# Fitting a helical minibinder to a bacterial response regulator domain

This site on a bacterial response regulatory domain-containing protein poses a problem of mixed chemistry. Exposed leucines, isoleucines and aromatic rings lie among glutamines and charged side chains, so a binder must cover greasy surface without stranding polar groups away from water.

Target sequence: MISWKGRESIKPLKILIVDDELLIRWSLTQALSQEGHEVMAVENATKAIDATRHHLFDYIITDLVMPELDGWTVLEFARQNHPSSRVILITAYGAEDTKKIAKERGAWAYIEKPYLIDEIKKIIKQGPQRPQGQNN

The starting binder has 72 residues in three helices and meets the target mainly through helices 1 and 3.

Starting sequence: DEEREKKAEFILDLLKEEIEDILPDGGPEDVEKESEKIRKALEEYAKGGISEEELVEELEKIFEEVKELAKQ

Predicted complex (target, then binder):
Amino acid sequence: MISWKGRESIKPLKILIVDDELLIRWSLTQALSQEGHEVMAVENATKAIDATRHHLFDYIITDLVMPELDGWTVLEFARQNHPSSRVILITAYGAEDTKKIAKERGAWAYIEKPYLIDEIKKIIKQGPQRPQGQNN
Amino acid sequence: DEEREKKAEFILDLLKEEIEDILPDGGPEDVEKESEKIRKALEEYAKGGISEEELVEELEKIFEEVKELAKQ
């Protein structure tokens, strides 16, 4: 058996990235694919919703603020139609009410800028540690 | 431009960590060498010398090189 320090027996996951900035989509795709995950990246909420009709994702990582339809739209759709998909919201413009609303609406996690890719990797790796599924 | 500079700084921090994860056997010298290539590409982007699409293409070449080094 071979054990990798940097890749500790990670189960391959299917991950959807939703962000309107090319460099951000590319950077997250690069980092998460390197961990062995299957990553799809789309540039807006409409394409994210379409992707979820054709693919089942373990995680959906979406920017909250996007032109037209925002990350709240992605969260609501996933919670209603794909409840097994865990939605991680990312935003540069977090207010305290926004974090509370994210928990109430069923986001798996809420990450404020600045963030490091390791924060996202930790959330995905831990899996069962939910911001609202556990009273602790 | 200013927006490009902010984006470049953020991306540089993300990608440095990824190179360190890919090249654990390469040691600090290889990590620094590849990080410098990325820094130079981001600098060209920040000053408007290349487009965002051209930057992504250059970054892809650098990471393919990093992956090949990791196989050695």

Every verdict on binding here comes from a computed assessment of a predicted structure, and nothing is measured. Each candidate adds swaps to the template, the best design so far. Swaps always name binder residues.

## 1. E18L/P28Q

With E18L/P28Q, the candidate is predicted to bind better. In helix 1, binder E18 lies against target A31 and Q34 and forms a salt bridge with target K121. Leucine gives up the bridge but extends the contact to target Q30, plausibly a better match for the nonpolar parts of this patch. Binder E52 also gains a hydrogen bond to the backbone of target L23. P28Q, in helix 2, makes no lasting contact, though it could affect the fold. Both swaps enter the template.

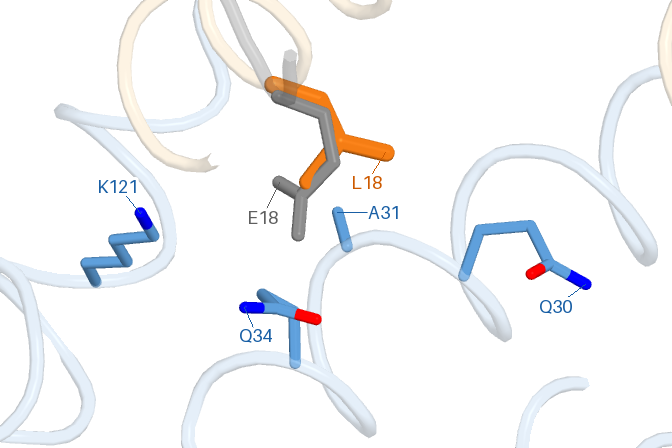
E18L beside target Q30, A31, Q34 and K121, with the old side chain gray, the new one orange and target residues blue. Only one of the repeated predictions is pictured each time, with dashes for its possible hydrogen bonds; only those that persist from model to model count as bonds in the text.

## 2. V31I/K67R

V31I/K67R improves the modelled interface. Binder K67, in helix 3, has no regular partner, whereas arginine hydrogen bonds to target Q30, perhaps through its longer reach. Binder F10 also picks up target P114. V31I stays off the interface in helix 2, and its share of the gain is unknown. Both swaps are kept.

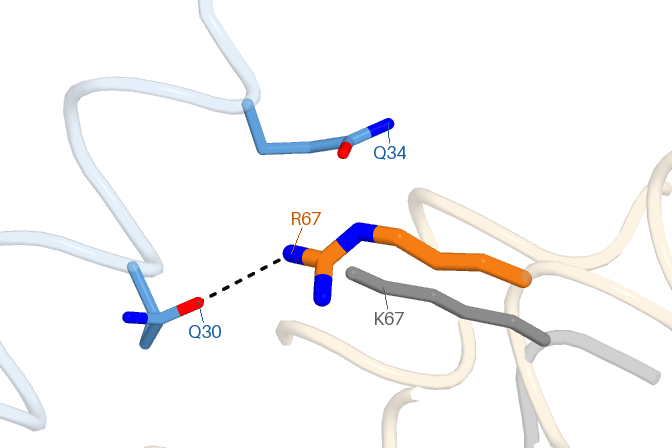
K67R with target Q30 and Q34.

## 3. L18M/R67Y

L18M/R67Y is predicted to impair binding. Methionine covers target Q30, A31 and Q34 just as leucine does, but tyrosine loses the hydrogen bond to target Q30 and only grazes Q34. Binder E17 also leaves target I117. The missing bond is a likely cost, and methionine's flexibility may be another. The template is unchanged.

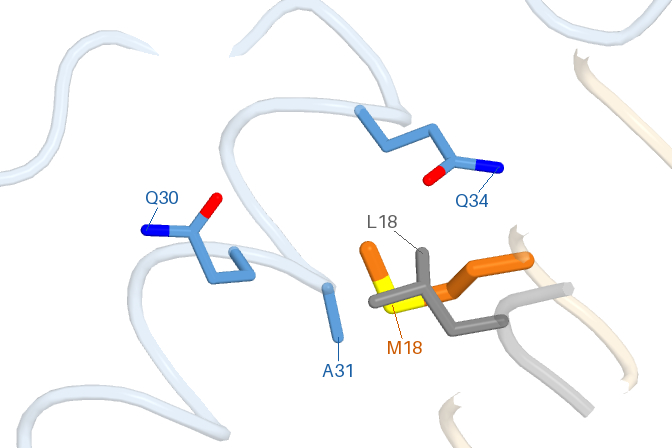
L18M with target Q30, A31 and Q34.

## 4. L18P/E60K

The L18P/E60K candidate is less likely to bind, by the model. Proline retains target Q34 but lets go of Q30 and A31, and, lacking a backbone NH, it probably disturbs helix 1. The salt bridge to target K121 shifts from binder D21 to binder E17. In helix 3, the new lysine rests on target W26 as glutamate does. Neither swap is kept.

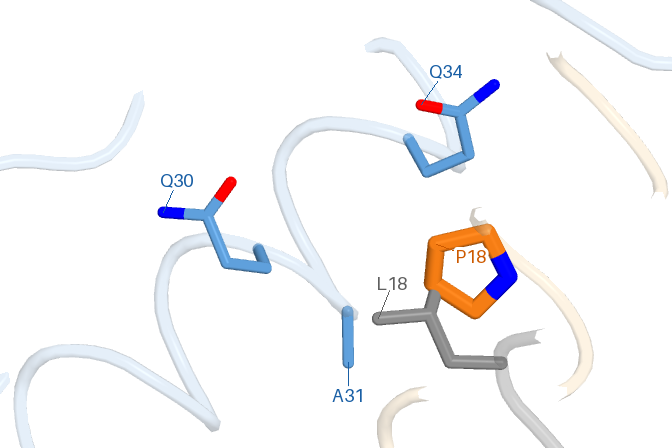
L18P with target Q30, A31 and Q34.

## 5. K7E/L18A

With K7E/L18A, the modelled interface deteriorates sharply. Binder K7, early in helix 1, forms a salt bridge with target E21 and touches target L23. Glutamate loses both and sets one negative charge beside another. Alanine, meanwhile, reduces leucine's broad contact to a brush with target Q34. Repulsion and lost coverage may both contribute, and the candidate is dropped.

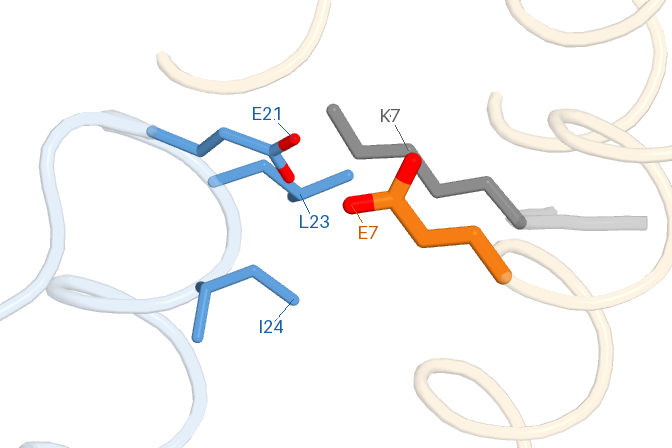
K7E with target E21, L23 and I24.

## 6. L14Y/E60R

The L14Y/E60R candidate is predicted to bind worse. Binder L14, midway along helix 1, touches target S27. Tyrosine adds target A31 and I117 and a hydrogen bond to the A31 backbone, while arginine maintains contact with target W26. However, binder L15 loses target W26 and binder E17 loses target I117, so the ring may win its contacts at its neighbours' expense. The template stands.

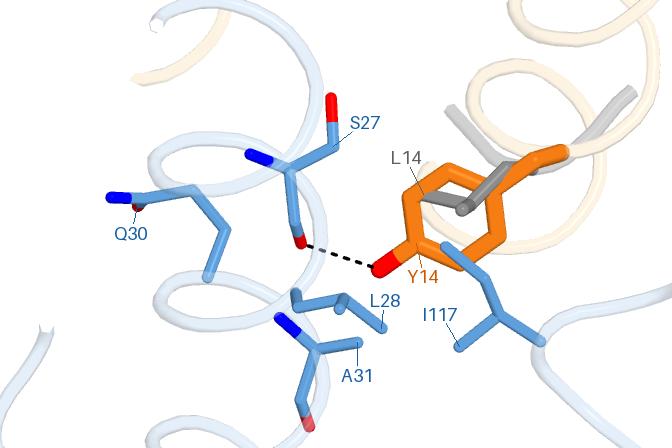
L14Y with target S27, L28, Q30, A31 and I117.

## 7. L14K/E52M/E60Y

L14K/E52M/E60Y makes the design far less likely to bind, by the model. The binder cannot be placed reliably, so only the old contacts offer clues. Lysine brings a charge to where leucine meets target S27. Methionine removes the helix 3 carboxylate that hydrogen bonds to the backbone of target L23, and tyrosine adds bulk by target W26. Any of these could matter, and none is kept.

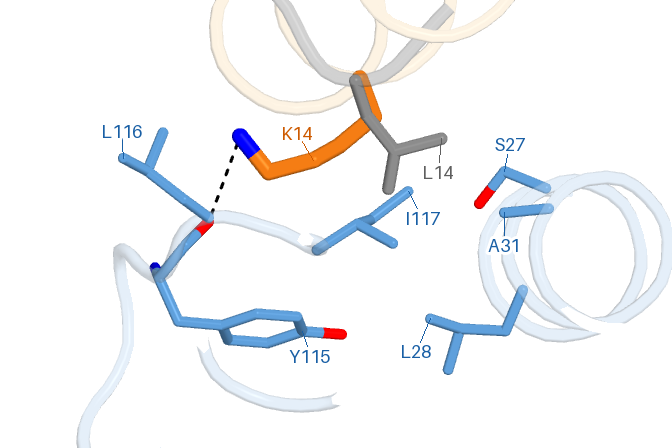
L14K with target S27, L28, A31, Y115, L116 and I117.

## 8. I11T/E60R

I11T/E60R is predicted to improve binding. Threonine in helix 1 touches target L23 as isoleucine does, and arginine takes glutamate's place against target W26. Binder F10 trades target P114 for I24. These contacts do not clearly explain the gain. Arginine can interact favorably with a tryptophan ring, but E60R also appears in candidate 6, so it does not guarantee a benefit. Both swaps join the template.

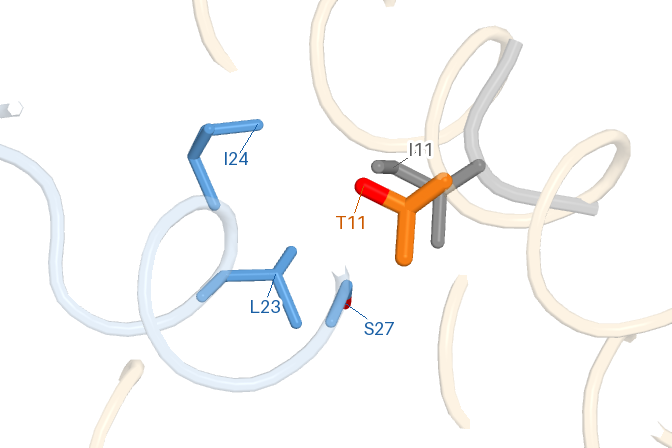
I11T with target L23, I24 and S27.

## 9. T11E/I22M

Under T11E/I22M, the modelled interface deteriorates. Glutamate still reaches target L23 but brings its charge near target E21, and binder K7 slips off target L23 and I24. Methionine, late in helix 1, preserves isoleucine's contact with target Q34. As in candidate 5, repulsion from target E21 is a reasonable suspect. Both swaps are discarded.

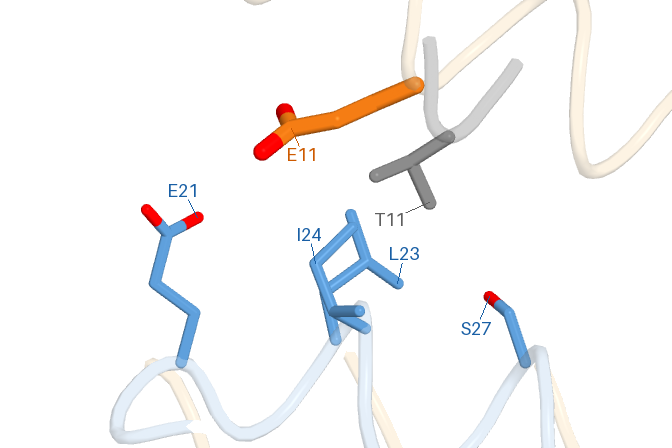
T11E with target E21, L23, I24 and S27.

## 10. L15F/E52S

The L15F/E52S candidate is predicted to bind much worse. In helix 1, phenylalanine keeps leucine's contacts with target W26 and S27 and adds L23. Binder E52 lies against target L22 and L23 and hydrogen bonds to their backbone, whereas the short serine scarcely reaches L22. Losing that anchor is probably costly, though the larger ring may also disturb the fit, since binder K7 and L14 both lose contacts. The template carries on.

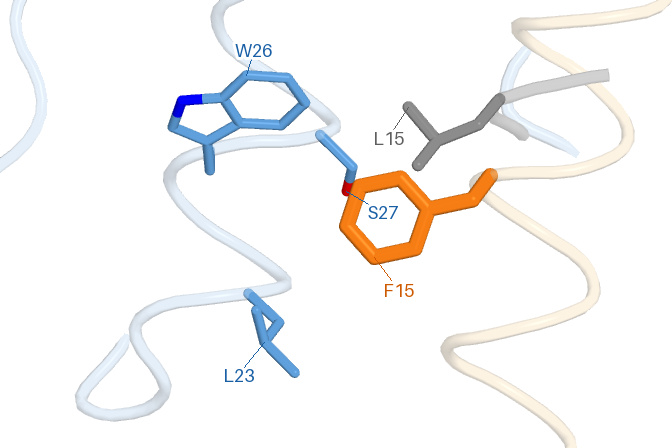
L15F with target L23, W26 and S27.

## 11. L14V/E17F/R60Q

L14V/E17F/R60Q is predicted to impair binding. Binder L14 now spans target S27, A31 and I117, of which valine reaches only S27. Phenylalanine, a turn further along, keeps target I117 but forfeits glutamate's salt bridge to target K121, and binder D21 loses its bridge too. Glutamine stays on target W26. Thinner packing and lost charge pairing could each be responsible, and the swaps are set aside.

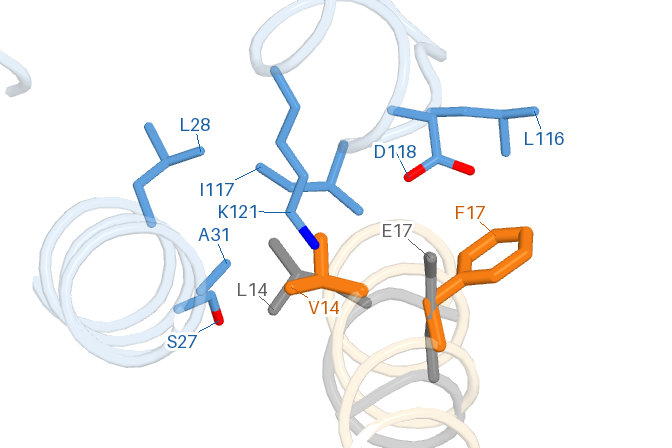
L14V and E17F with target S27, A31, I117, D118 and K121.

## 12. T11V/D21E

T11V/D21E leaves predicted binding about the same. Valine resembles threonine in shape and likewise touches target L23. The longer acid at binder position 21, in helix 1, keeps the salt bridge to target K121 and remains near the negative charge of target E35. Neither threonine's hydroxyl nor the acid's exact length seems critical. The template retains T11 and D21.

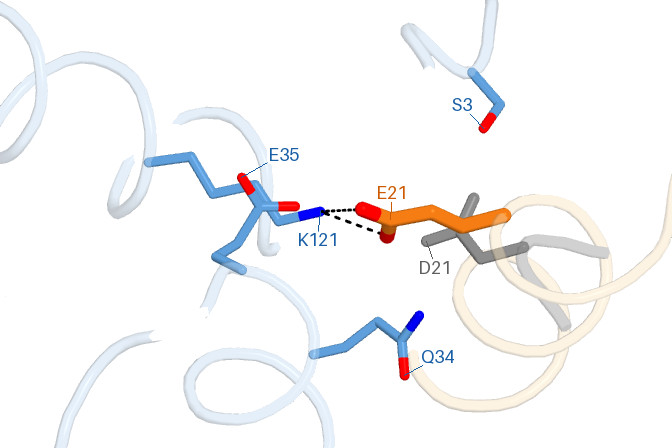
D21E with target S3, Q34, E35 and K121.

## 13. L14S/V56Y

With L14S/V56Y, the candidate is much less likely to bind, by the model. Serine holds on to target I117 but loses S27 and A31. In helix 3, binder V56 nestles among target L22, L23 and W26. Tyrosine loses L23, and binder R60 comes away from target W26. One side chain may be too small and the other too large, and neither goes forward.

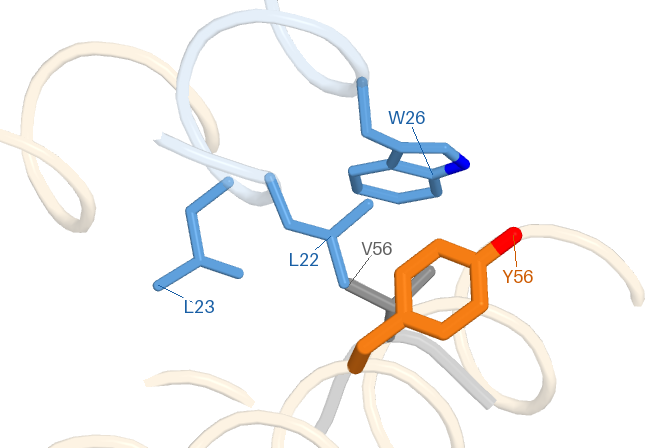
V56Y with target L22, L23 and W26.

## 14. D1S/F10Q/L55A

D1S/F10Q/L55A improves the modelled interface. In helix 1, glutamine preserves phenylalanine's contacts with target I24 and Y115 and adds a hydrogen bond to the Y115 backbone, a plausible benefit on a loop with accessible peptide groups. Binder D13 gains target L116, and binder L14 gains target Y115. Alanine in helix 3 largely gives up target L23, while the binder's first residue has no stable contact before or after. All three swaps are carried forward, their separate effects unresolved.

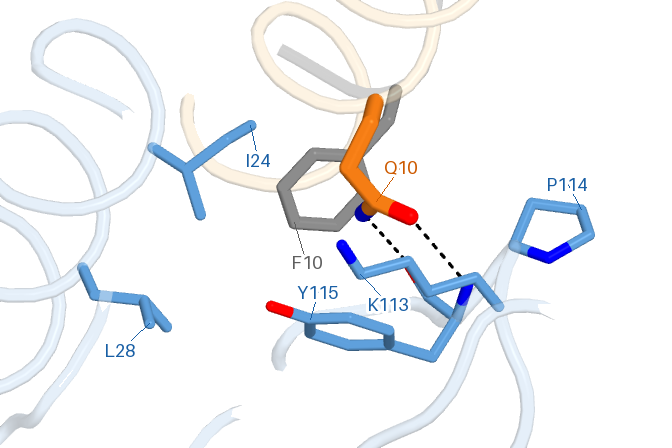
F10Q with target I24, L28, K113, P114 and Y115.

## 15. K7L/L59A

The K7L/L59A candidate is predicted to bind better. Leucine covers target E21, L23 and I24 as lysine does, without the salt bridge, which suggests that nonpolar coverage suffices here. Alanine in helix 3 still meets target W26. Binder L14 and E17 gain target L116, and binder E17 adds a hydrogen bond to the backbone of target I117, perhaps because the helices settle differently. Both swaps are adopted.

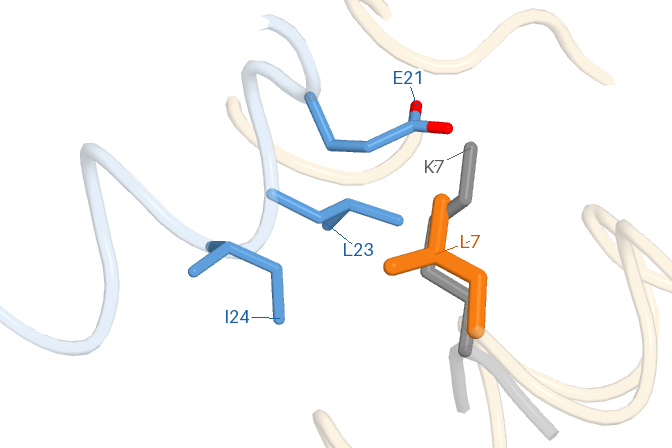
K7L with target E21, L23 and I24.

## 16. E17W/L18F

E17W/L18F is predicted to impair binding severely. Binder E17 hydrogen bonds to the backbone of target I117 and D118. Tryptophan touches target A31, I117 and K121 but makes neither bond. Phenylalanine loses leucine's contact with target A31, and the bridge from binder D21 to target K121 breaks. Adjacent large rings probably crowd this stretch while removing its polar anchors, and neither is kept.

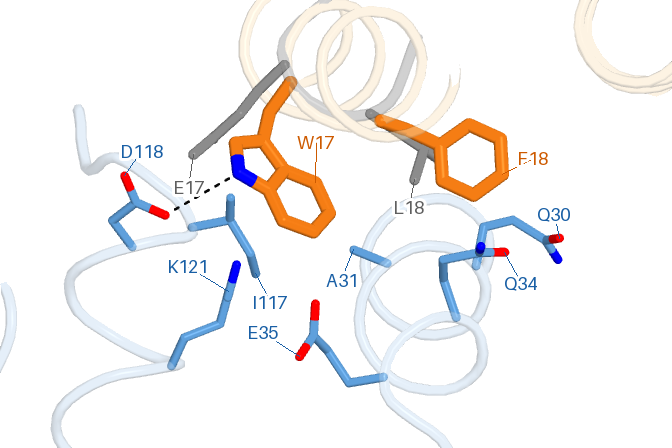
E17W and L18F with target Q30, A31, Q34, I117, D118 and K121.

## The resulting design

Candidate 15 is the best overall. Its modelled interface is confident, and it is predicted to bind far better than the start. It carries D1S/K7L/F10Q/I11T/E18L/P28Q/V31I/L55A/L59A/E60R/K67R.

Final sequence: SEEREKLAEQTLDLLKELIEDILPDGGQEDIEKESEKIRKALEEYAKGGISEEEAVEEARKIFEEVRELAKQ

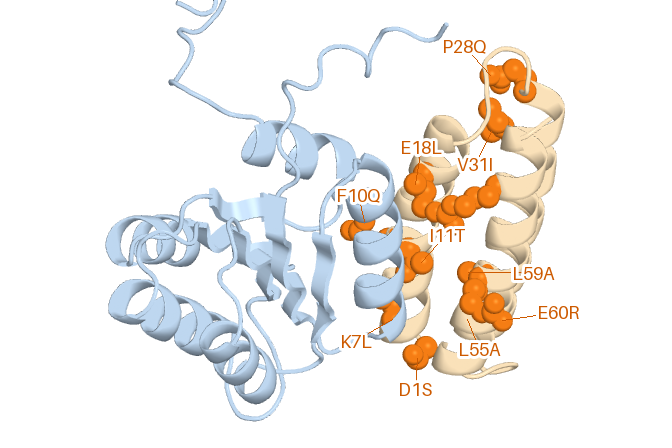
The whole final complex, with the target pale blue, the binder pale orange and side chains that differ from the start as orange spheres.

## What this target wants

Because swaps always come in groups, preferences at single positions are inferences. The predictions favor medium-sized nonpolar side chains along helix 1, with leucines at binder positions 7, 14, 15 and 18 covering the target helix from L23 to Q34, and threonine or valine at binder position 11. Along helix 3, binder V56, A59, R60 and F63 surround target W26.

They also favor polar groups that reach the target's backbone: binder E52 to target L22 and L23, binder Q10 to target Y115, and binder E17 to target I117 and D118. Binder R67 bonds to target Q30, and an acid at binder position 21 pairs with target K121.

The predictions disfavor acids at binder positions 7 and 11, near target E21, along with proline in helix 1 and loss of the backbone-binding glutamates. Candidates with aromatic rings at binder positions 14, 15, 17, 18 or 56, or with smaller side chains at 14 or 18, all fare worse in the model.